# Mutating an antibody Fv against a copper chaperone

The target was a copper chaperone from Acetobacteraceae.

Target sequence: MIRFHIPNMTCGGCAKGVAATIRDADPQAEAQVDLEKREVTVERASLDAVALAEHLLRDGWHAERLGG

Starting Fv, numbered sequentially along each chain: VH: QVQLVQSGAEVKKPGASVKVSCKASGYTFTYYGINWMRQAPGQGLEWMGWIQPNNGDTKYADKFQGRVTFTLDTSISTAYMELSRLRSDDTAVYYCARQIGLSRTLDYWGQGTLVTVSS VL: DVVMTQSPLSLPVTLGQPASISCRSSQSLIHEYGFNVLHWYLQKPGQSPQLLIYKVSYRFSGVPDRFSGSGSGTDFTLKISRVEAEDVGVYYCMQGLQTPLTFGQGTKLEIK

Folding the sequences together gives this model.
Amino acid sequence: MIRFHIPNMTCGGCAKGVAATIRDADPQAEAQVDLEKREVTVERASLDAVALAEHLLRDGWHAERLGG
Amino acid sequence: QVQLVQSGAEVKKPGASVKVSCKASGYTFTYYGINWMRQAPGQGLEWMGWIQPNNGDTKYADKFQGRVTFTLDTSISTAYMELSRLRSDDTAVYYCARQIGLSRTLDYWGQGTLVTVSS
Amino acid sequence: DVVMTQSPLSLPVTLGQPASISCRSSQSLIHEYGFNVLHWYLQKPGQSPQLLIYKVSYRFSGVPDRFSGSGSGTDFTLKISRVEAEDVGVYYCMQGLQTPLTFGQGTKLEIK
């Protein structure tokens, strides 16, 4: 289970975009978004957190890893 | 130090096939897509297709459907492009490139492989 | 297919002067999630293409800040504030929104 804080995930459309980036990079993974906290939880990831963060950054999401 | 290193130049006759390799290093191979492009002499860039090393999914440009095949050997972090029934207008430099994100950013490219098809 | 049209195709520039390259797409490049899927590449003489700018305006790692990108929808621009000798080569725009991925014809930048 990998968690990110994404300060620029400010709306429902942003949440869909974040989930889509994760699903595209990691088809087996499940993304659960908490829009109030601007956090995403990624379950069953095959990618590590560094790689997921790189994919998120490339799509414009400023992901900061949580629970470190 | 992401690096894509391609196989060397090839000279082929019309009707033959060519297989170009693309070996990745400096990152986890299965985490990123691989695209194939070509560039005929004095011409621009043409997309040939894409493969996802994570699951083996492929997409081929319609122009190449039926003549091109993308394969992988993940144990050596290598992608392959095979183009069959070669014609003289297949003479080009062939490139692999790593894909990242929904925007399909091609952030790192191989050095290119010249394939010359002449009778 | 999305047709990408660049202008000019040939761009002679005096060293130290600005340069500007236009790229126009036949369809909007706005993704359903709101971002524009337009990238810029430079192919220096004898080299493979290298990424300069992704998603219109984001400089790739190691790209000098004299390169900037702008635009939205169907009209995009790459600017070089002060051209240096190392900037010589062919510039390509590319759309990544839909397959087939398509490139502009290229803009050859030369020092005059």

All structures and binding changes described here were predicted by a model, not measured.

## Trial 1: VH I100V

VH I100V yielded a binder predicted to grip the target more firmly than the starting design, the first reference. In CDR-H3, both isoleucine and valine lay against target E54, H55 and R58. Nearby, the VH G101 backbone gained a hydrogen bond to target H55, VH S103 gained one to target D59, and VH Y32 reached target A51, although VL Y54 lost its hydrogen bond to target R58. Removing one carbon probably let the loop settle more snugly against the helix. The variant became the reference.

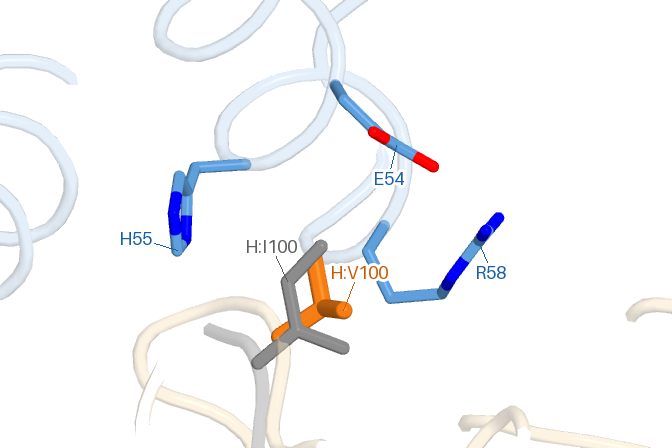
VH I100V, with the old side chain in gray, the new one in orange, and target E54, H55 and R58 in blue. Each close-up shows one of several predicted models, with close polar atoms joined by dashes; the text counts only contacts that most of the models share.

## Trial 2: VH Q52R

In the VH Q52R variant, the modelled interaction with the target was strengthened. Glutamine at this CDR-H2 position had made no steady contact, whereas arginine hydrogen-bonded to the backbone of target D24 and rested against target P27. Hydrogen bonds also appeared from VH N54 to target S46 and from VL K55 to the target R58 backbone. Arginine's longer reach seemed to extend the interface, and the mutation was kept.

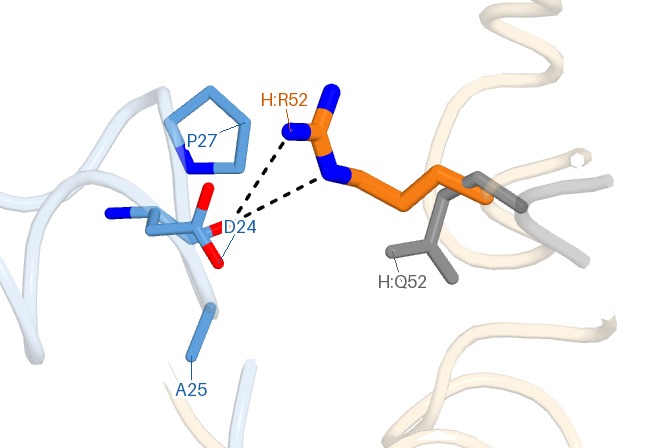
VH Q52R with target D24, A25 and P27.

## Trial 3: VL F60N

VL F60N was predicted to be roughly binding-neutral. Phenylalanine in CDR-L2 only grazed target R58, as did asparagine. So marginal a contact apparently gained little from an aromatic ring. The reference stayed as it was.

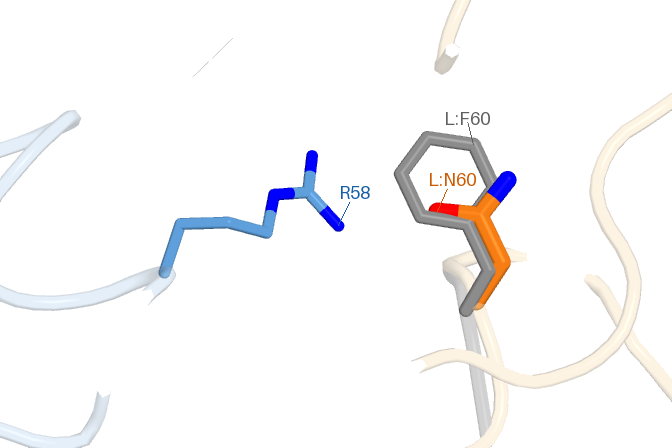
VL F60N with target R58.

## Trial 4: VH V100I

The VH V100I change hurt predicted binding. The restored isoleucine touched the same target residues as valine, E54, H55 and R58, but the hydrogen bonds that VH G101 and VH S103 had gained in trial 1 disappeared. This supported the idea that extra bulk here disturbed the neighbouring loop residues. Valine was retained.

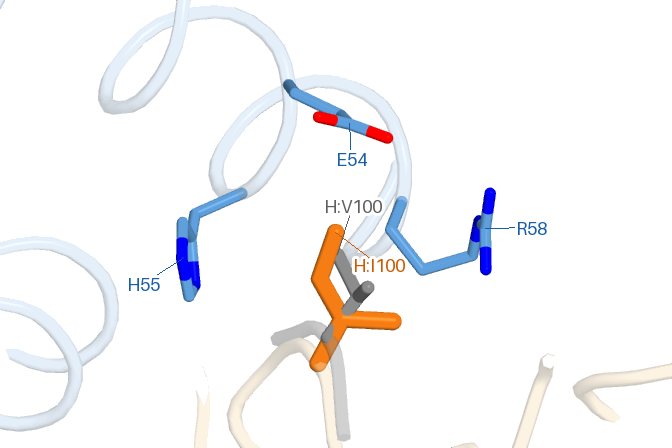
VH V100I with target E54, H55 and R58.

## Trial 5: VH D107Y

The computed effect of VH D107Y on affinity was strongly detrimental. This CDR-H3 aspartate had formed a salt bridge with target R58, despite lying near the like charge of target E54. Tyrosine merely leaned on that arginine, while VH V100 lost contact with target E54 and VH G101 lost its hydrogen bond to target H55. Lost charge pairing and added bulk probably both contributed, and the mutation was dropped.

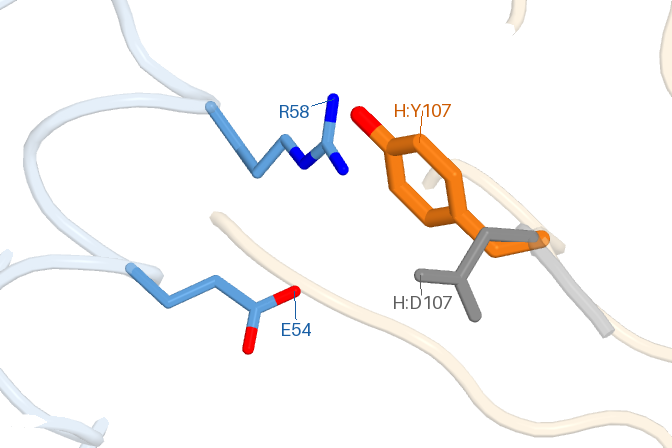
VH D107Y with target E54 and R58.

## Trial 6: VL I30L

The VL I30L variant was predicted to engage the target about as strongly as the reference did. Neither isomer made steady contact from this CDR-L1 position, so reshaping the side chain presumably mattered little to the interface. The reference kept isoleucine.

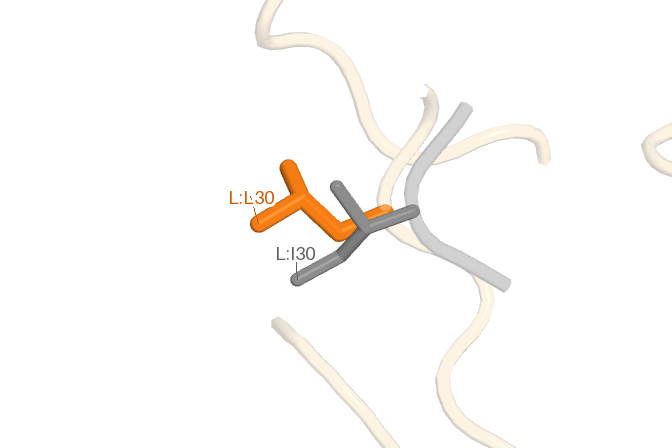
VL I30L, with no target residue near enough to be drawn.

## Trial 7: VH Q99N

VH Q99N gave a binder expected to hold the target less firmly than the reference. The CDR-H3 glutamine had brushed target D24 and H55, while the shorter asparagine brushed only the histidine. VH R104 gained a salt bridge to target D24, and VH R98 no longer sat near the like charge of target R58. Both shifts looked favorable, so the contacts did not explain the decline. Glutamine stayed.

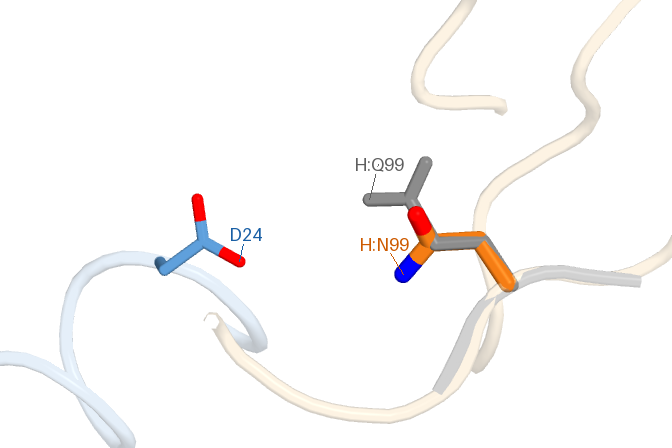
VH Q99N with target D24.

## Trial 8: VH V100Q

In the VH V100Q variant, the predicted interaction was greatly weakened. Valine had nestled against target E54, H55 and R58. Glutamine still lay against the latter two and made hydrogen bonds to target R58 and the target E54 backbone. However, target E54 lost its salt bridge with VH R98 and its packing with VH Y32, and VH S103 lost a hydrogen bond to target D59. As with isoleucine, a larger side chain seemed to unsettle the surrounding contacts. Valine remained in the reference.

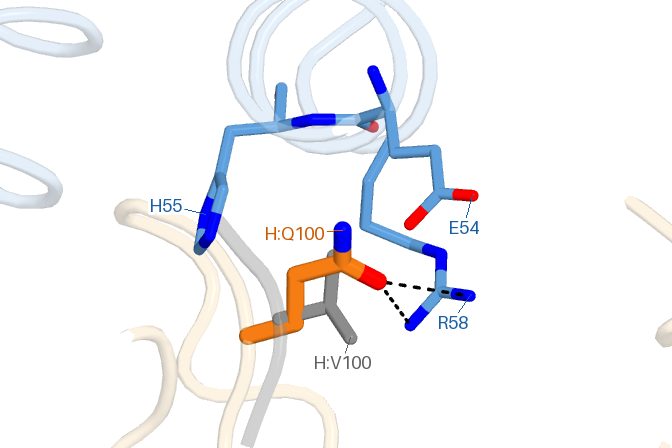
VH V100Q with target E54, H55 and R58.

## Trial 9: VL K55D

VL K55D was a large loss for predicted binding. The CDR-L2 lysine had hydrogen-bonded to the backbones of target R58 and D59 and lain against the latter. The variant could not be placed confidently on the target, so its contacts were unknown. Lysine plausibly suited the exposed carbonyls at this helix end, whereas aspartate could not donate those bonds and might have repelled target D59. Lysine was kept.

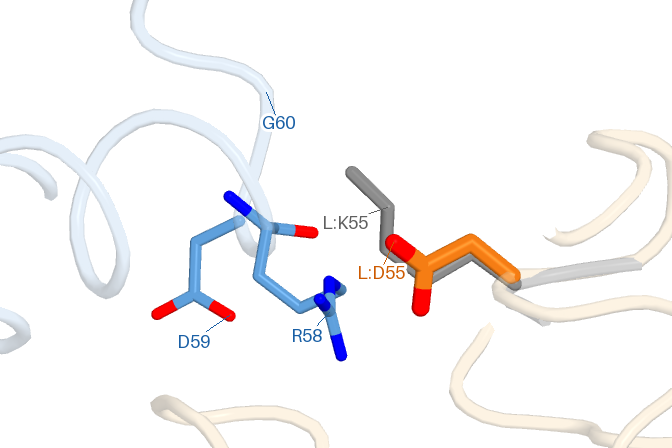
VL K55D laid onto the reference pose, with target R58, D59 and G60.

## Trial 10: VH T105D

The VH T105D change hurt binding in the model. Threonine in CDR-H3 had rested against target R58, and aspartate kept that contact while adding a salt bridge. The contacts alone did not account for the result. Possibly, with VH D107 already pairing with that arginine, a second carboxylate cost more in repulsion and lost hydration than it returned. The mutation was set aside.

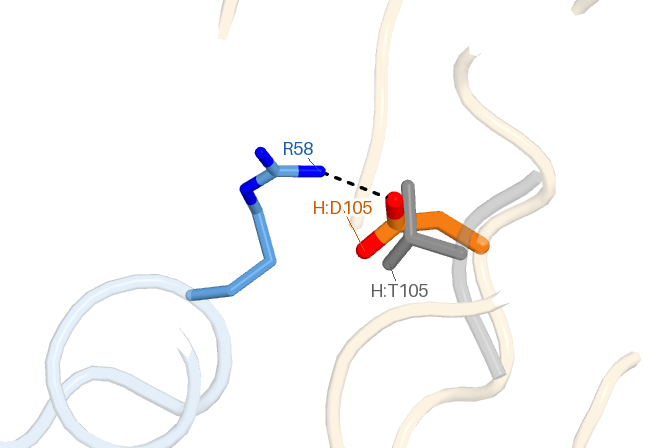
VH T105D with target R58.

## Trial 11: VH Y31L

The expected effect of VH Y31L on affinity was severely detrimental. The CDR-H1 tyrosine had spread across target L47, D48 and A51, with its backbone hydrogen-bonded to target H55. Leucine preserved all of this except the contact with target D48. That was a small visible change for so large a loss, though a broad, flat ring may have covered this patch better than a branched chain. Tyrosine stayed.

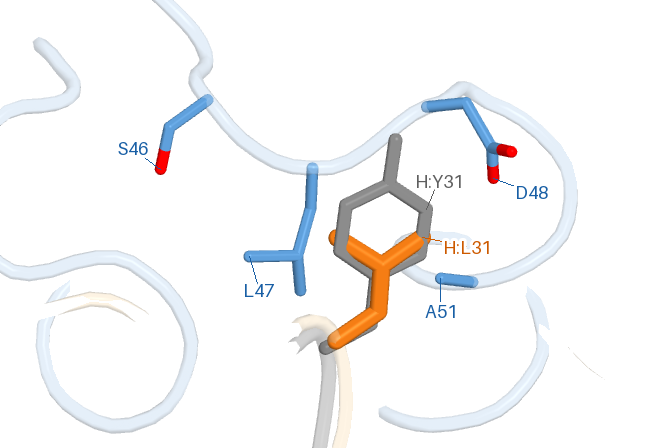
VH Y31L with target S46, L47, D48 and A51.

## Trial 12: VH Y32E

The VH Y32E variant was predicted to engage the target far less strongly than the reference did. This CDR-H1 tyrosine had covered target A51, E54 and H55 and hydrogen-bonded to target E54. No reliable arrangement of the complex emerged for the variant. Losing the ring and bringing a negative charge toward target E54 were likely causes. The reference was unchanged.

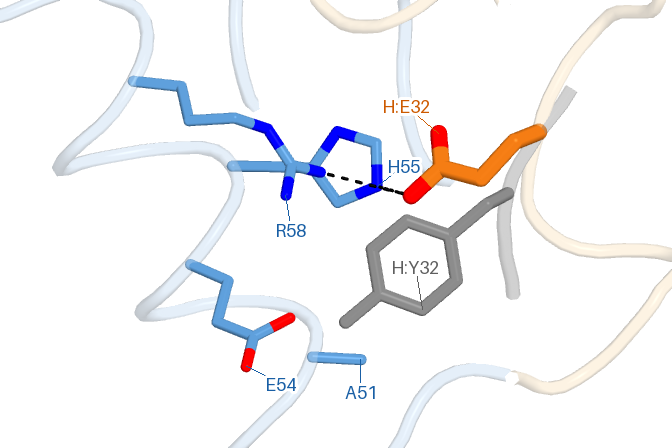
VH Y32E with target A51, E54, H55 and R58.

## Trial 13: VH N54L

VH N54L produced a binder computed to grip the target more firmly than the reference. Asparagine in CDR-H2 had hydrogen-bonded to S46 in a target loop, and leucine packed against that serine instead, with no other contacts changing. A hydrogen bond at an interface edge competes with water, so nonpolar coverage may have been worth more. The variant became the reference.

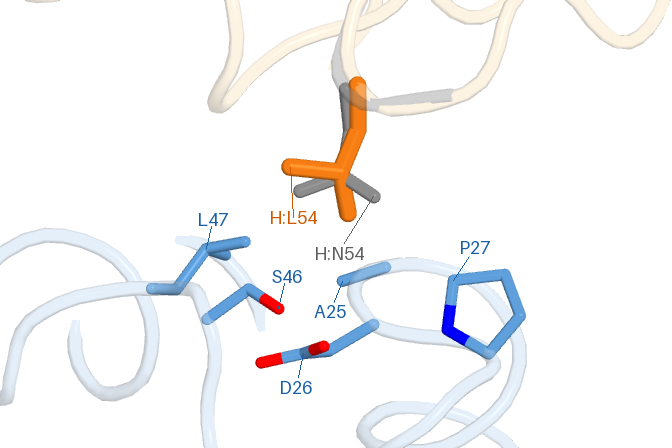
VH N54L with target A25, D26, P27, S46 and L47.

## Trial 14: VH T105F

In the VH T105F variant, the modelled interaction was sharply weakened. Phenylalanine contacted target R58 as threonine had, but VH Y32 lost target A51 and VH V100 lost target E54. New contacts from VH L54 to target D26, and from VH L102 to target T21 and D59, did not compensate. Together with the aspartate result, this suggested a site suited to a small, uncharged side chain. Threonine was retained.

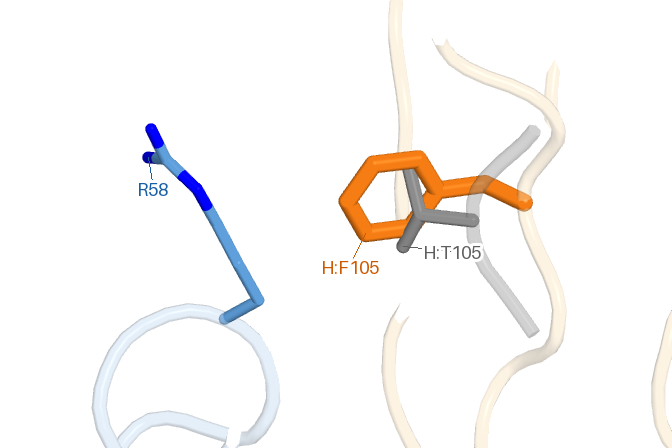
VH T105F with target R58.

## Trial 15: VL Y54E

VL Y54E was about neutral for predicted binding. The framework tyrosine had lain against target R58, and glutamate did too while adding a salt bridge. VL K55 and VL F60 also closed in on that arginine, but VH T105 lost contact with it, and VL K55 lost its hydrogen bond to the target D59 backbone. Gains and losses apparently cancelled, and the mutation was not carried forward.

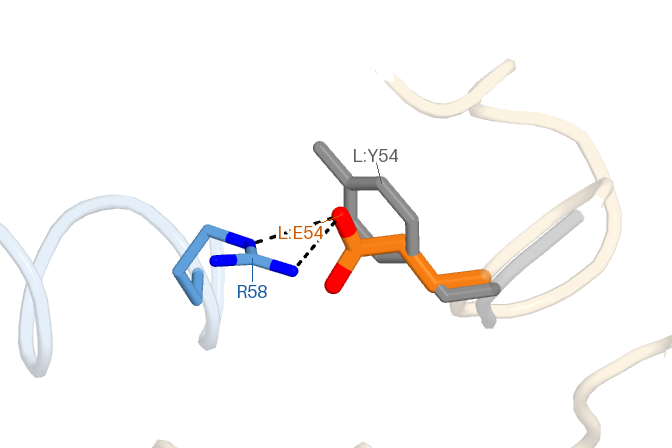
VL Y54E with target R58.

## The resulting design

The best design overall was VH I100V + VH Q52R + VH N54L. It had a confidently modelled interface and was predicted to bind far better than the start.

Its sequence: VH: QVQLVQSGAEVKKPGASVKVSCKASGYTFTYYGINWMRQAPGQGLEWMGWIRPLNGDTKYADKFQGRVTFTLDTSISTAYMELSRLRSDDTAVYYCARQVGLSRTLDYWGQGTLVTVSS VL: DVVMTQSPLSLPVTLGQPASISCRSSQSLIHEYGFNVLHWYLQKPGQSPQLLIYKVSYRFSGVPDRFSGSGSGTDFTLKISRVEAEDVGVYYCMQGLQTPLTFGQGTKLEIK

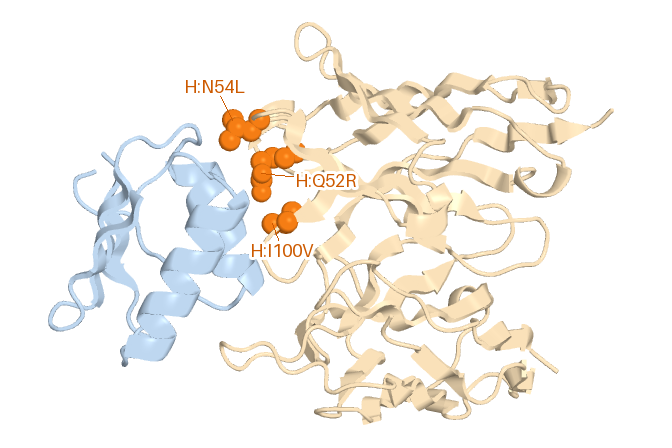
The whole final complex, with the target in pale blue, the binder in pale orange, and the side chains of VH I100V + VH Q52R + VH N54L as orange spheres.

## What this target wants from a binder

The predictions favored an interface centred on the target helix bearing A51, E54, H55, R58 and D59. Tyrosines at VH 31 and 32 supplied broad coverage, while compact valine at VH 100 and small, neutral threonine at VH 105 fitted against the helix. VH R98 and VH D107 paired with the opposite charges of target E54 and R58, and VH G101, L102 and S103 added backbone hydrogen bonds. At the helix end, a long, positive donor was favored at VL 55.

Around this core, the predictions preferred a far-reaching arginine at VH 52 and a nonpolar leucine at VH 54. VL Y33 covered target K16, G17 and A20 but was never varied, and VL 30, 54 and 60 each tolerated the one substitution tried.

The predictions disfavored added bulk at VH 100, 105 or 107, a shorter side chain at VH 99, loss of either CDR-H1 ring, and acidic residues at VH 32, VH 105 or VL 55. A new salt bridge or hydrogen bond did not by itself signal better predicted binding, and the favored mutations left the central contacts largely intact.